A glutamine on a helix, its amide able both to give and to accept hydrogen bonds, lies at the heart of this site on a periplasmic protein from Nautilia. Around it are hydrophobic side chains from helices and strands, bordered by lysines and a glutamate. The binder is a nanobody. All structures and binding outcomes described here come from computation, and none has been measured.

Target sequence: MKKIFSLSILVIFAFAFNVNQTYTCETLGLSFKENNKTYNIPNNEKTKAQLQKTLKALYAVKIKPQDKSLVIYVDNKSDTLDFVKMVDNKVPLYKTKASDLFILTDPKSSQIGISIPAQKMIIYYQCK

Starting nanobody: EVQLVESGGGLVQAGGSLRLSCVASGINYRIPFAAWYRQPPGNERDWVATIVRTYISYADSVKGRFTVSRDNAKNTLYLQMNSLEPEDTATYYCWDVVNDIWGQGTLVTVSS

Computed backbone of the complex, before any changes:
Amino acid sequence: MKKIFSLSILVIFAFAFNVNQTYTCETLGLSFKENNKTYNIPNNEKTKAQLQKTLKALYAVKIKPQDKSLVIYVDNKSDTLDFVKMVDNKVPLYKTKASDLFILTDPKSSQIGISIPAQKMIIYYQCK
Amino acid sequence: EVQLVESGGGLVQAGGSLRLSCVASGINYRIPFAAWYRQPPGNERDWVATIVRTYISYADSVKGRFTVSRDNAKNTLYLQMNSLEPEDTATYYCWDVVNDIWGQGTLVTVSS
Repeated sequence: MKKIFSLSILVIFAFAFNVNQTYTCETLGLSFKENNKTYNIPNNEKTKAQLQKTLKALYAVKIKPQDKSLVIYVDNKSDTLDFVKMVDNKVPLYKTKASDLFILTDPKSSQIGISIPAQKMIIYYQCK
Repeated sequence: EVQLVESGGGLVQAGGSLRLSCVASGINYRIPFAAWYRQPPGNERDWVATIVRTYISYADSVKGRFTVSRDNAKNTLYLQMNSLEPEDTATYYCWDVVNDIWGQGTLVTVSS
């Protein structure tokens, strides 16, 4: 099981996100820190129904990578996120124009993290 | 063994307010992913609200009238219920979603 940003290690092909291809991403879970403790809430048989109610349209999203941007689709609405930088020289970071939502992409695992800064939590997704 | 204890229920007139509390009993336990549910007489449990950290979601039927909050110092979750209607009459439960632990419930009766 990956510790901080990561989820459990799966059998993952070395897979890059293809430009202009739409990927469907479903929640793997979420994590947050509070009082110097990390809380992980997995998406599993026990939590799935409540995560769906809680996250609503954010439970499953679609993304379409572009050359220097990323399109996200939530509940059939779209927004284009601008590239910001590489985090730790490894993963691209994108943000909305309002800076109220950030997306990290990990092409090797075909996973993304959606960070909501006001909530200080990250939702992890497996894309396919 | 962790237990959840709801309190604050009672009889209130329509238009009134109540604040429910949910306390987790147990050494060093904090609810990471919590929900409020209610069971009207003779019906199934209905979702009311969810809190994970500071992210809160409400059922449409209570949005704008009910507010969830947390007091970390008291390890307590609250449900502030305003503008109560007779249709809000139910037993209210808090739920630790991750560990699948329910409280015993607290009865709220809203009279017309």

Numbering is sequential along each chain and follows no antibody scheme. At the start, the glutamine, target Gln50, hydrogen-bonds to binder Tyr37 in the framework and Thr50 in CDR2. Each trial alters the template, meaning the best design so far.

Trial 1 changes binder Val52 to Trp and Thr54 to Leu, both in CDR2. The valine rests against target Leu30, Phe32 and Ile41, and the threonine hydrogen-bonds to target Gln119. Computed binding goes down sharply, and the template stays. No reliable pose emerges. An indole may be too large for the valine's place, and a leucine side chain cannot hydrogen-bond, but the effects cannot be separated.

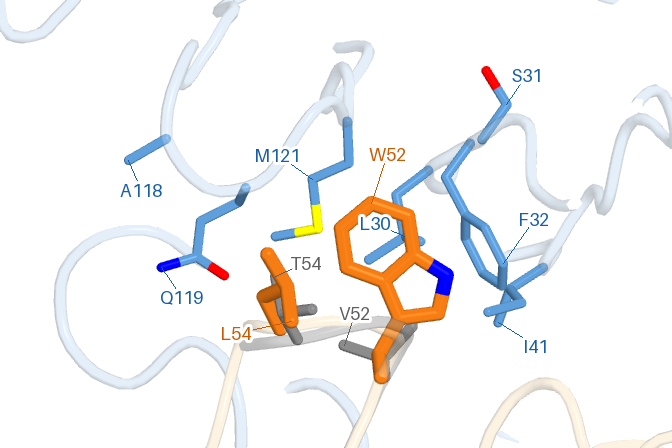
Val52 to Trp and Thr54 to Leu are laid onto the earlier pose, with old side chains gray, new ones orange, and target residues, including Leu30, Phe32, Ile41 and Gln119, blue. Here and below, any dashes link polar atoms that lie close in one sampled model; the text follows the consensus of the predictions, so the two can differ.

Trial 2 changes binder Thr50 to His and, in CDR3, Trp95 to Asn. The threonine hydrogen-bonds to target Gln50 and Thr54, while the tryptophan lies against that same glutamine. The variant ranks far worse and is dropped. Its placement is uncertain, though either change could disturb the fit around the glutamine.

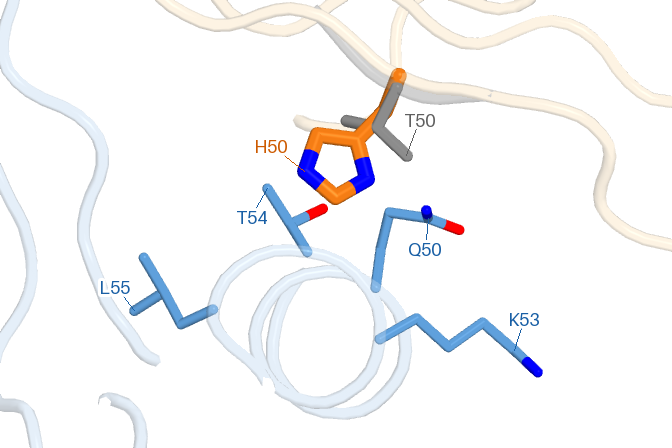
Thr50 to His is overlaid on the earlier pose beside target Gln50 and Thr54.

Trial 3 changes binder Phe33 to Leu in CDR1, where the ring touches target Ile41, Gln50, Leu51 and Thr54. The modelled interaction gets stronger, and Leu33 enters the template. The leucine meets target Ile41, Thr47 and Gln50. Nearby, binder Pro32 reaches target Ile41 and binder Arg53 forms a salt bridge with target Glu34, although binder Ser57 loses a hydrogen bond. A smaller hydrophobic side chain probably lets the neighbouring loops settle more favorably.

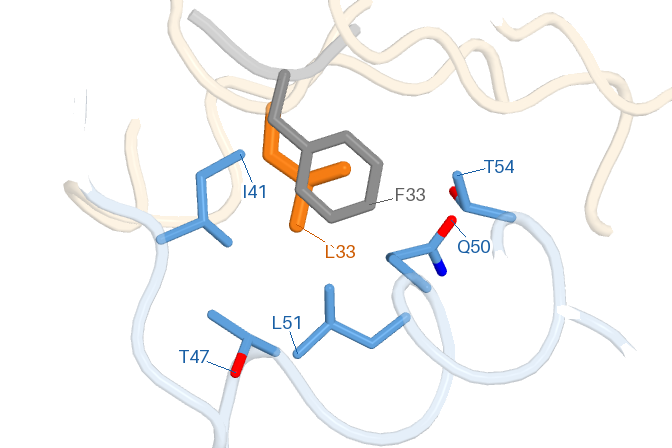
Phe33 to Leu is shown among target Ile41, Thr47, Gln50 and Leu51.

Trial 4 changes binder Tyr55 to Arg in CDR2 and Val97 to Leu in CDR3. The tyrosine lies on target Thr54, Gln119 and Met121, and the valine on target Thr47 and Gln50. This design is predicted to bind much more weakly and is set aside. With no dependable pose, both a charge on a partly nonpolar surface and crowding against the helix remain possible causes.

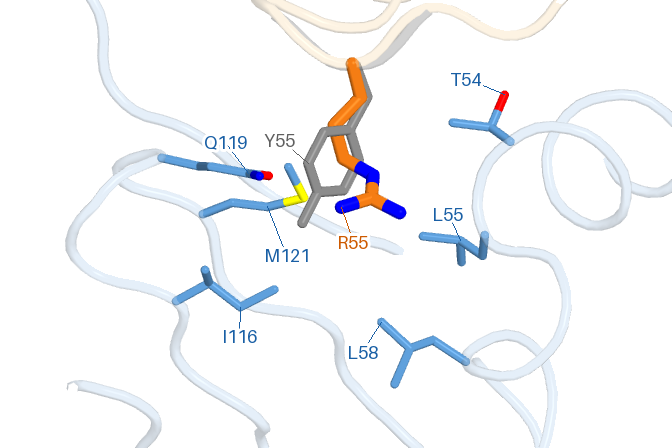
Tyr55 to Arg appears with target Thr54, Leu55, Leu58, Gln119 and Met121.

Trial 5 changes binder Leu33 to Ala, shortening the side chain that touches target Ile41, Thr47 and Gln50. Computed binding goes down, so leucine stays. The alanine touches only target Phe32, and binder Pro32 and Val52 both lose target Ile41. Smaller is thus not always better here: a methyl group seems too short to span the gap between strand and helix.

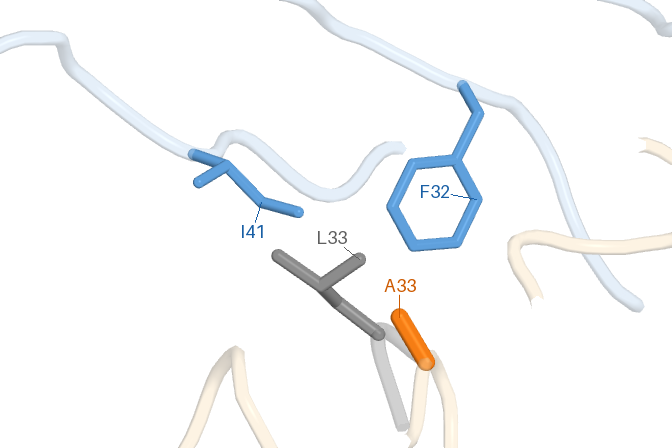
Leu33 to Ala is shown near target Phe32 and Ile41, with the old binder laid onto the new pose.

Trial 6 changes binder Pro32 to Ala in CDR1 and Tyr55 to Phe. The proline contacts target Ile41, and the tyrosine target Thr54, Gln119 and Met121. The pair ranks better, and both changes are carried forward. Ala32 touches target Tyr39 as well as Ile41. Phe55 gives up target Gln119 and gains target Leu55 and Leu58. Without its hydroxyl, the ring plausibly sits more easily among these leucines, though the alanine may share the credit.

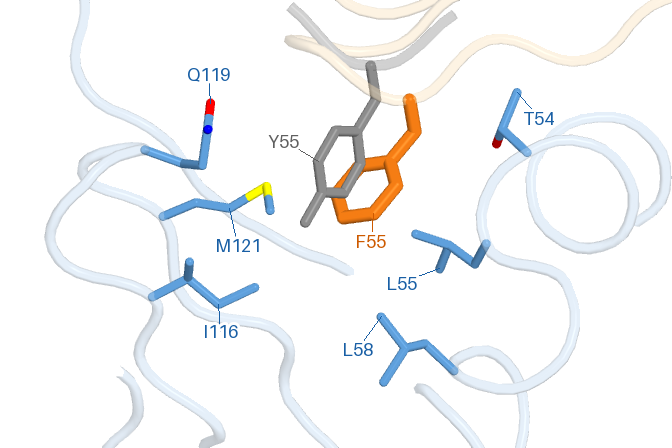
Tyr55 to Phe is seen against target Leu55, Leu58, Gln119 and Met121.

Trial 7 changes binder Val98 to Ile and Asp100 to Asn in CDR3. The valine touches target Ile41, and the aspartate makes a salt bridge with target Lys46. The modelled interaction gets far weaker, and neither change is kept. The variant cannot be placed with confidence. Losing the charge pair, adding bulk or both could be responsible.

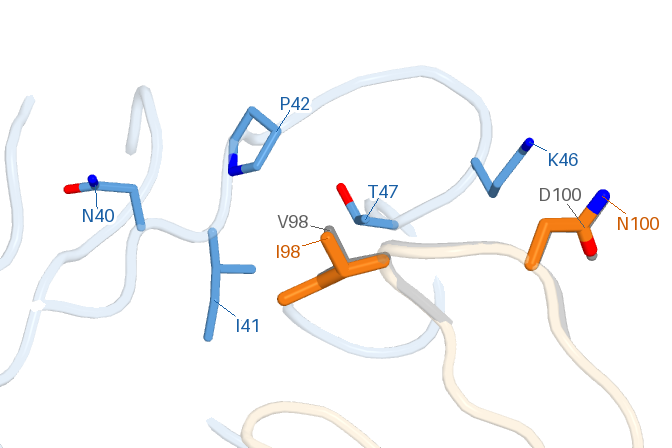
Val98 to Ile and Asp100 to Asn are superimposed on the earlier pose near target Ile41 and Lys46.

Trial 8 changes binder Leu33 to Arg and Phe55 to Trp. The leucine now contacts target Ile41, Thr47, Gln50 and Leu51, and the phenylalanine target Thr54, Leu55, Leu58 and Met121. Computed binding goes down steeply, leaving the template as it is. No trustworthy pose results. Both positions face largely nonpolar surfaces, where a buried charge or a wider ring could be costly.

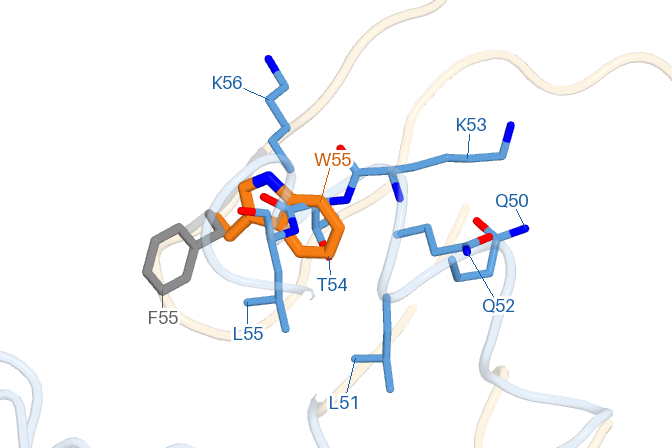
Phe55 to Trp is laid onto the earlier pose beside the target stretch from Gln50 to Lys56.

Trial 9 changes binder Thr50 to Ile and Trp95 to Tyr. Both old residues lie against target Gln50, and the threonine also hydrogen-bonds to it. The result ranks far worse and is discarded. It has no settled pose, but isoleucine lacks the bonding hydroxyl and tyrosine offers a smaller face. As in trial 2, either position could account for the loss.

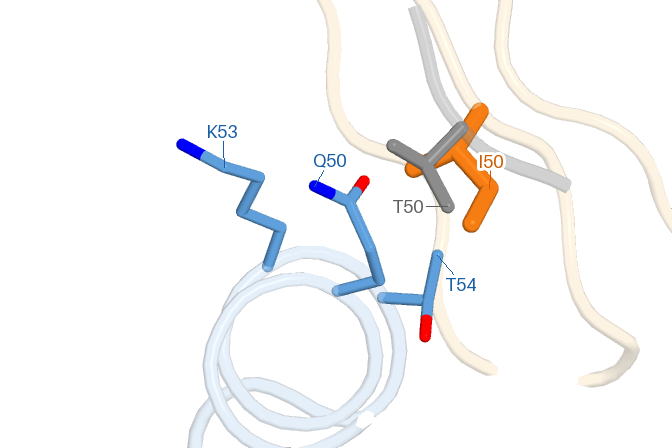
Thr50 to Ile is overlaid on the earlier pose with target Gln50, Lys53 and Thr54.

Trial 10 changes only binder Val97 to Leu, at its contact with target Thr47 and Gln50. Much weaker binding is predicted, and valine remains. Although no reliable pose shows why, the space against the helix probably suits a short, beta-branched side chain. This change might also suffice to explain trial 4, which leaves the effect of arginine at binder position 55 unresolved.

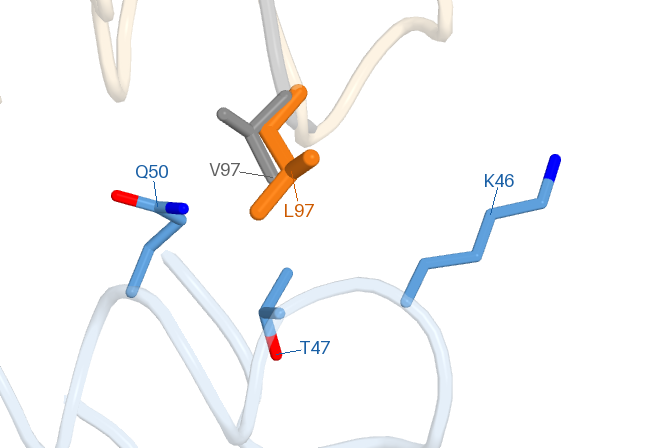
Val97 to Leu is shown beside target Lys46, Thr47 and Gln50.

Trial 11 changes binder Leu33 to Thr and Thr50 to Ser. The leucine spans target Ile41 and the helix, while the threonine touches target Gln50 and Thr54. The modelled interaction becomes much weaker, and the template holds. The binding geometry is undetermined. Serine keeps a hydroxyl, but both changes remove nonpolar surface, which may loosen the centre of the interface.

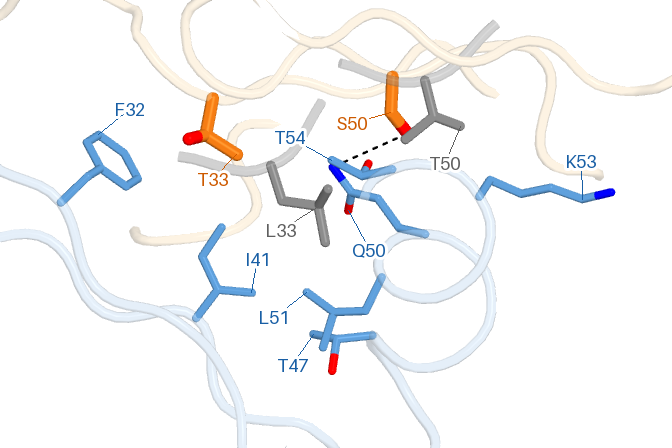
Leu33 to Thr and Thr50 to Ser appear with target Ile41, Gln50, Leu51 and Thr54.

Trial 12 changes binder Ile56 to Lys and Ser57 to Gly in CDR2. The isoleucine has no persistent target contact. The serine touches target Lys53 and Thr54 and hydrogen-bonds to the backbone of that lysine. The variant is predicted to bind more tightly and becomes the template. Both new residues only graze target Lys53 and Thr54, with the new lysine also brushing target Lys56, so the contacts do not explain the gain.

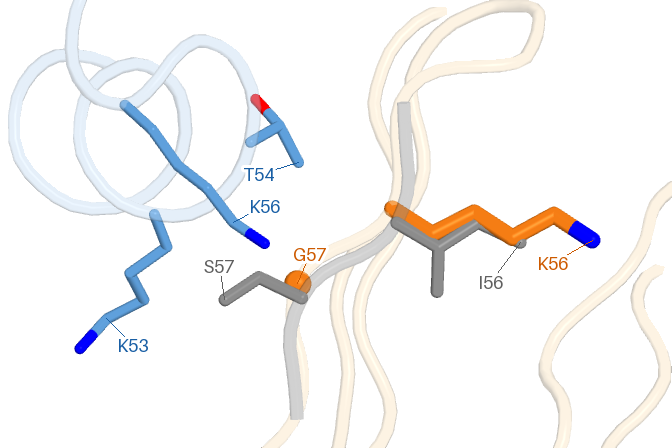
Ile56 to Lys and Ser57 to Gly are drawn with target Lys53, Thr54 and Lys56.

Trial 13 changes binder Thr54 to Ser. The threonine both touches and hydrogen-bonds to target Gln119. Computed binding is essentially unchanged, and the template keeps threonine. Serine bonds to the same glutamine through its side chain and adds a backbone hydrogen bond, which suggests that the methyl group is dispensable while the hydroxyl remains.

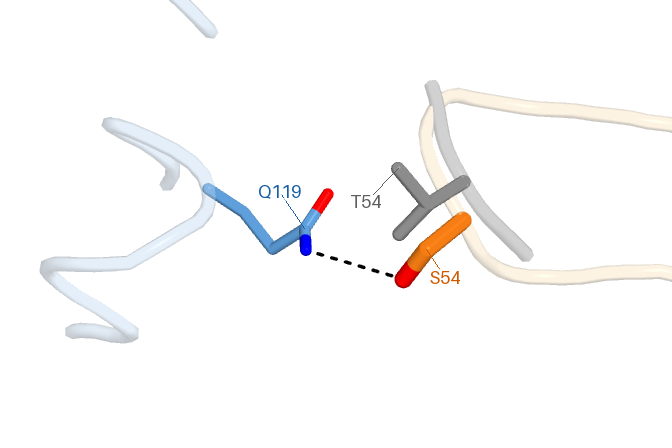
Thr54 to Ser is shown next to target Gln119.

Trial 14 changes binder Phe55 to Val, replacing the ring that lies on target Thr54, Leu55, Leu58 and Met121. This design ranks worse, so phenylalanine is retained. Valine touches target Thr54, Gln119 and Met121 but neither leucine. Hydrophobic character alone appears insufficient without the reach to cover this patch.

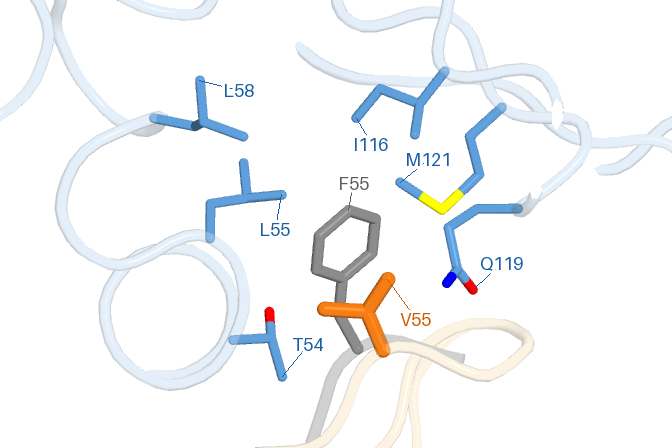
Phe55 to Val is seen with target Thr54, Leu55, Leu58 and Met121.

Trial 15 changes binder Arg53 to Tyr in CDR2 and Trp95 to Leu. The arginine lies along target Phe32 and Met121, pairs with Glu34 and hydrogen-bonds to the backbone of Gln119. The tryptophan covers target Gln50. The modelled interaction gets weaker, and the pair is not adopted. Tyrosine keeps the nonpolar contacts but neither polar bond, leucine makes no lasting contact, and binder Thr54 loses target Gln119. Any of these losses could contribute.

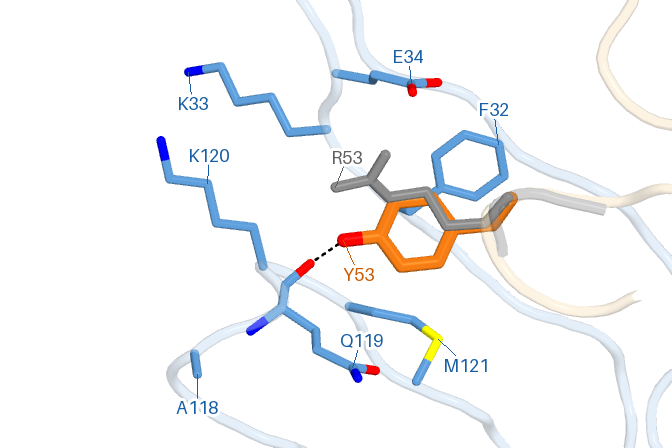
Arg53 to Tyr is shown among target Phe32, Glu34, Gln119 and Met121.

Trial 16 changes binder Arg53 to Ser and Lys56 back to Ile. The arginine engages target Phe32, Glu34, Gln119 and Met121, whereas the lysine only skims the surface. Computed binding goes down a long way, and the template stands. The pose shifts: Ser53 touches target Ile122, Ile56 has no stable partner, and binder Leu33 and Val52 lose target Leu51 and Leu30, respectively. The arginine may help hold the nanobody in position, though its role is not isolated.

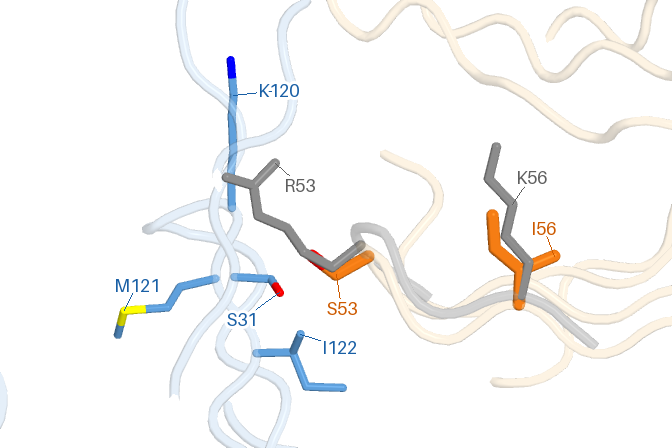
Arg53 to Ser and Lys56 to Ile appear with target Ser31, Lys120, Met121 and Ile122, with the old binder laid onto the new pose.

The best design overall is the template from trial 12, which ranks far better than the start and has a confidently predicted interface. It carries Pro32 to Ala, Phe33 to Leu, Tyr55 to Phe, Ile56 to Lys and Ser57 to Gly.

Final nanobody: EVQLVESGGGLVQAGGSLRLSCVASGINYRIALAAWYRQPPGNERDWVATIVRTFKGYADSVKGRFTVSRDNAKNTLYLQMNSLEPEDTATYYCWDVVNDIWGQGTLVTVSS

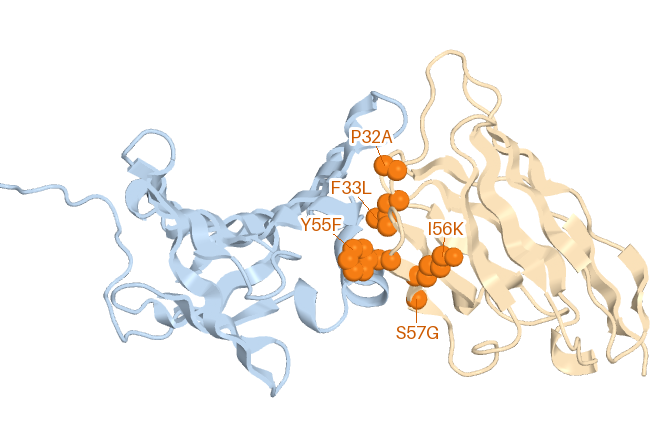
The whole final complex shows the target in pale blue and the binder in pale orange, with side chains that differ from the start as orange spheres.

Against this target, the predictions favor hydrophobic side chains of closely matched size. Single changes give the clearest evidence: leucine at binder position 33 between target Ile41 and the helix, phenylalanine at 55 reaching target Leu55 and Leu58, and valine at 97 against target Thr47 and Gln50. At binder position 54, either threonine or serine supplies a hydroxyl for target Gln119.

Paired changes argue more tentatively for keeping binder Thr50 and Trp95 around target Gln50, binder Arg53 opposite target Glu34, binder Asp100 near target Lys46, and compact valines at binder positions 52 and 98. Binder Ala32, Lys56 and Gly57 belong to the favored design, though their separate contributions are unknown. The predictions disfavor a ring or a mere methyl at binder position 33, a short side chain at 55 and a longer one at 97, and they suggest caution in removing the polar partners of target Gln50, Glu34 and Lys46.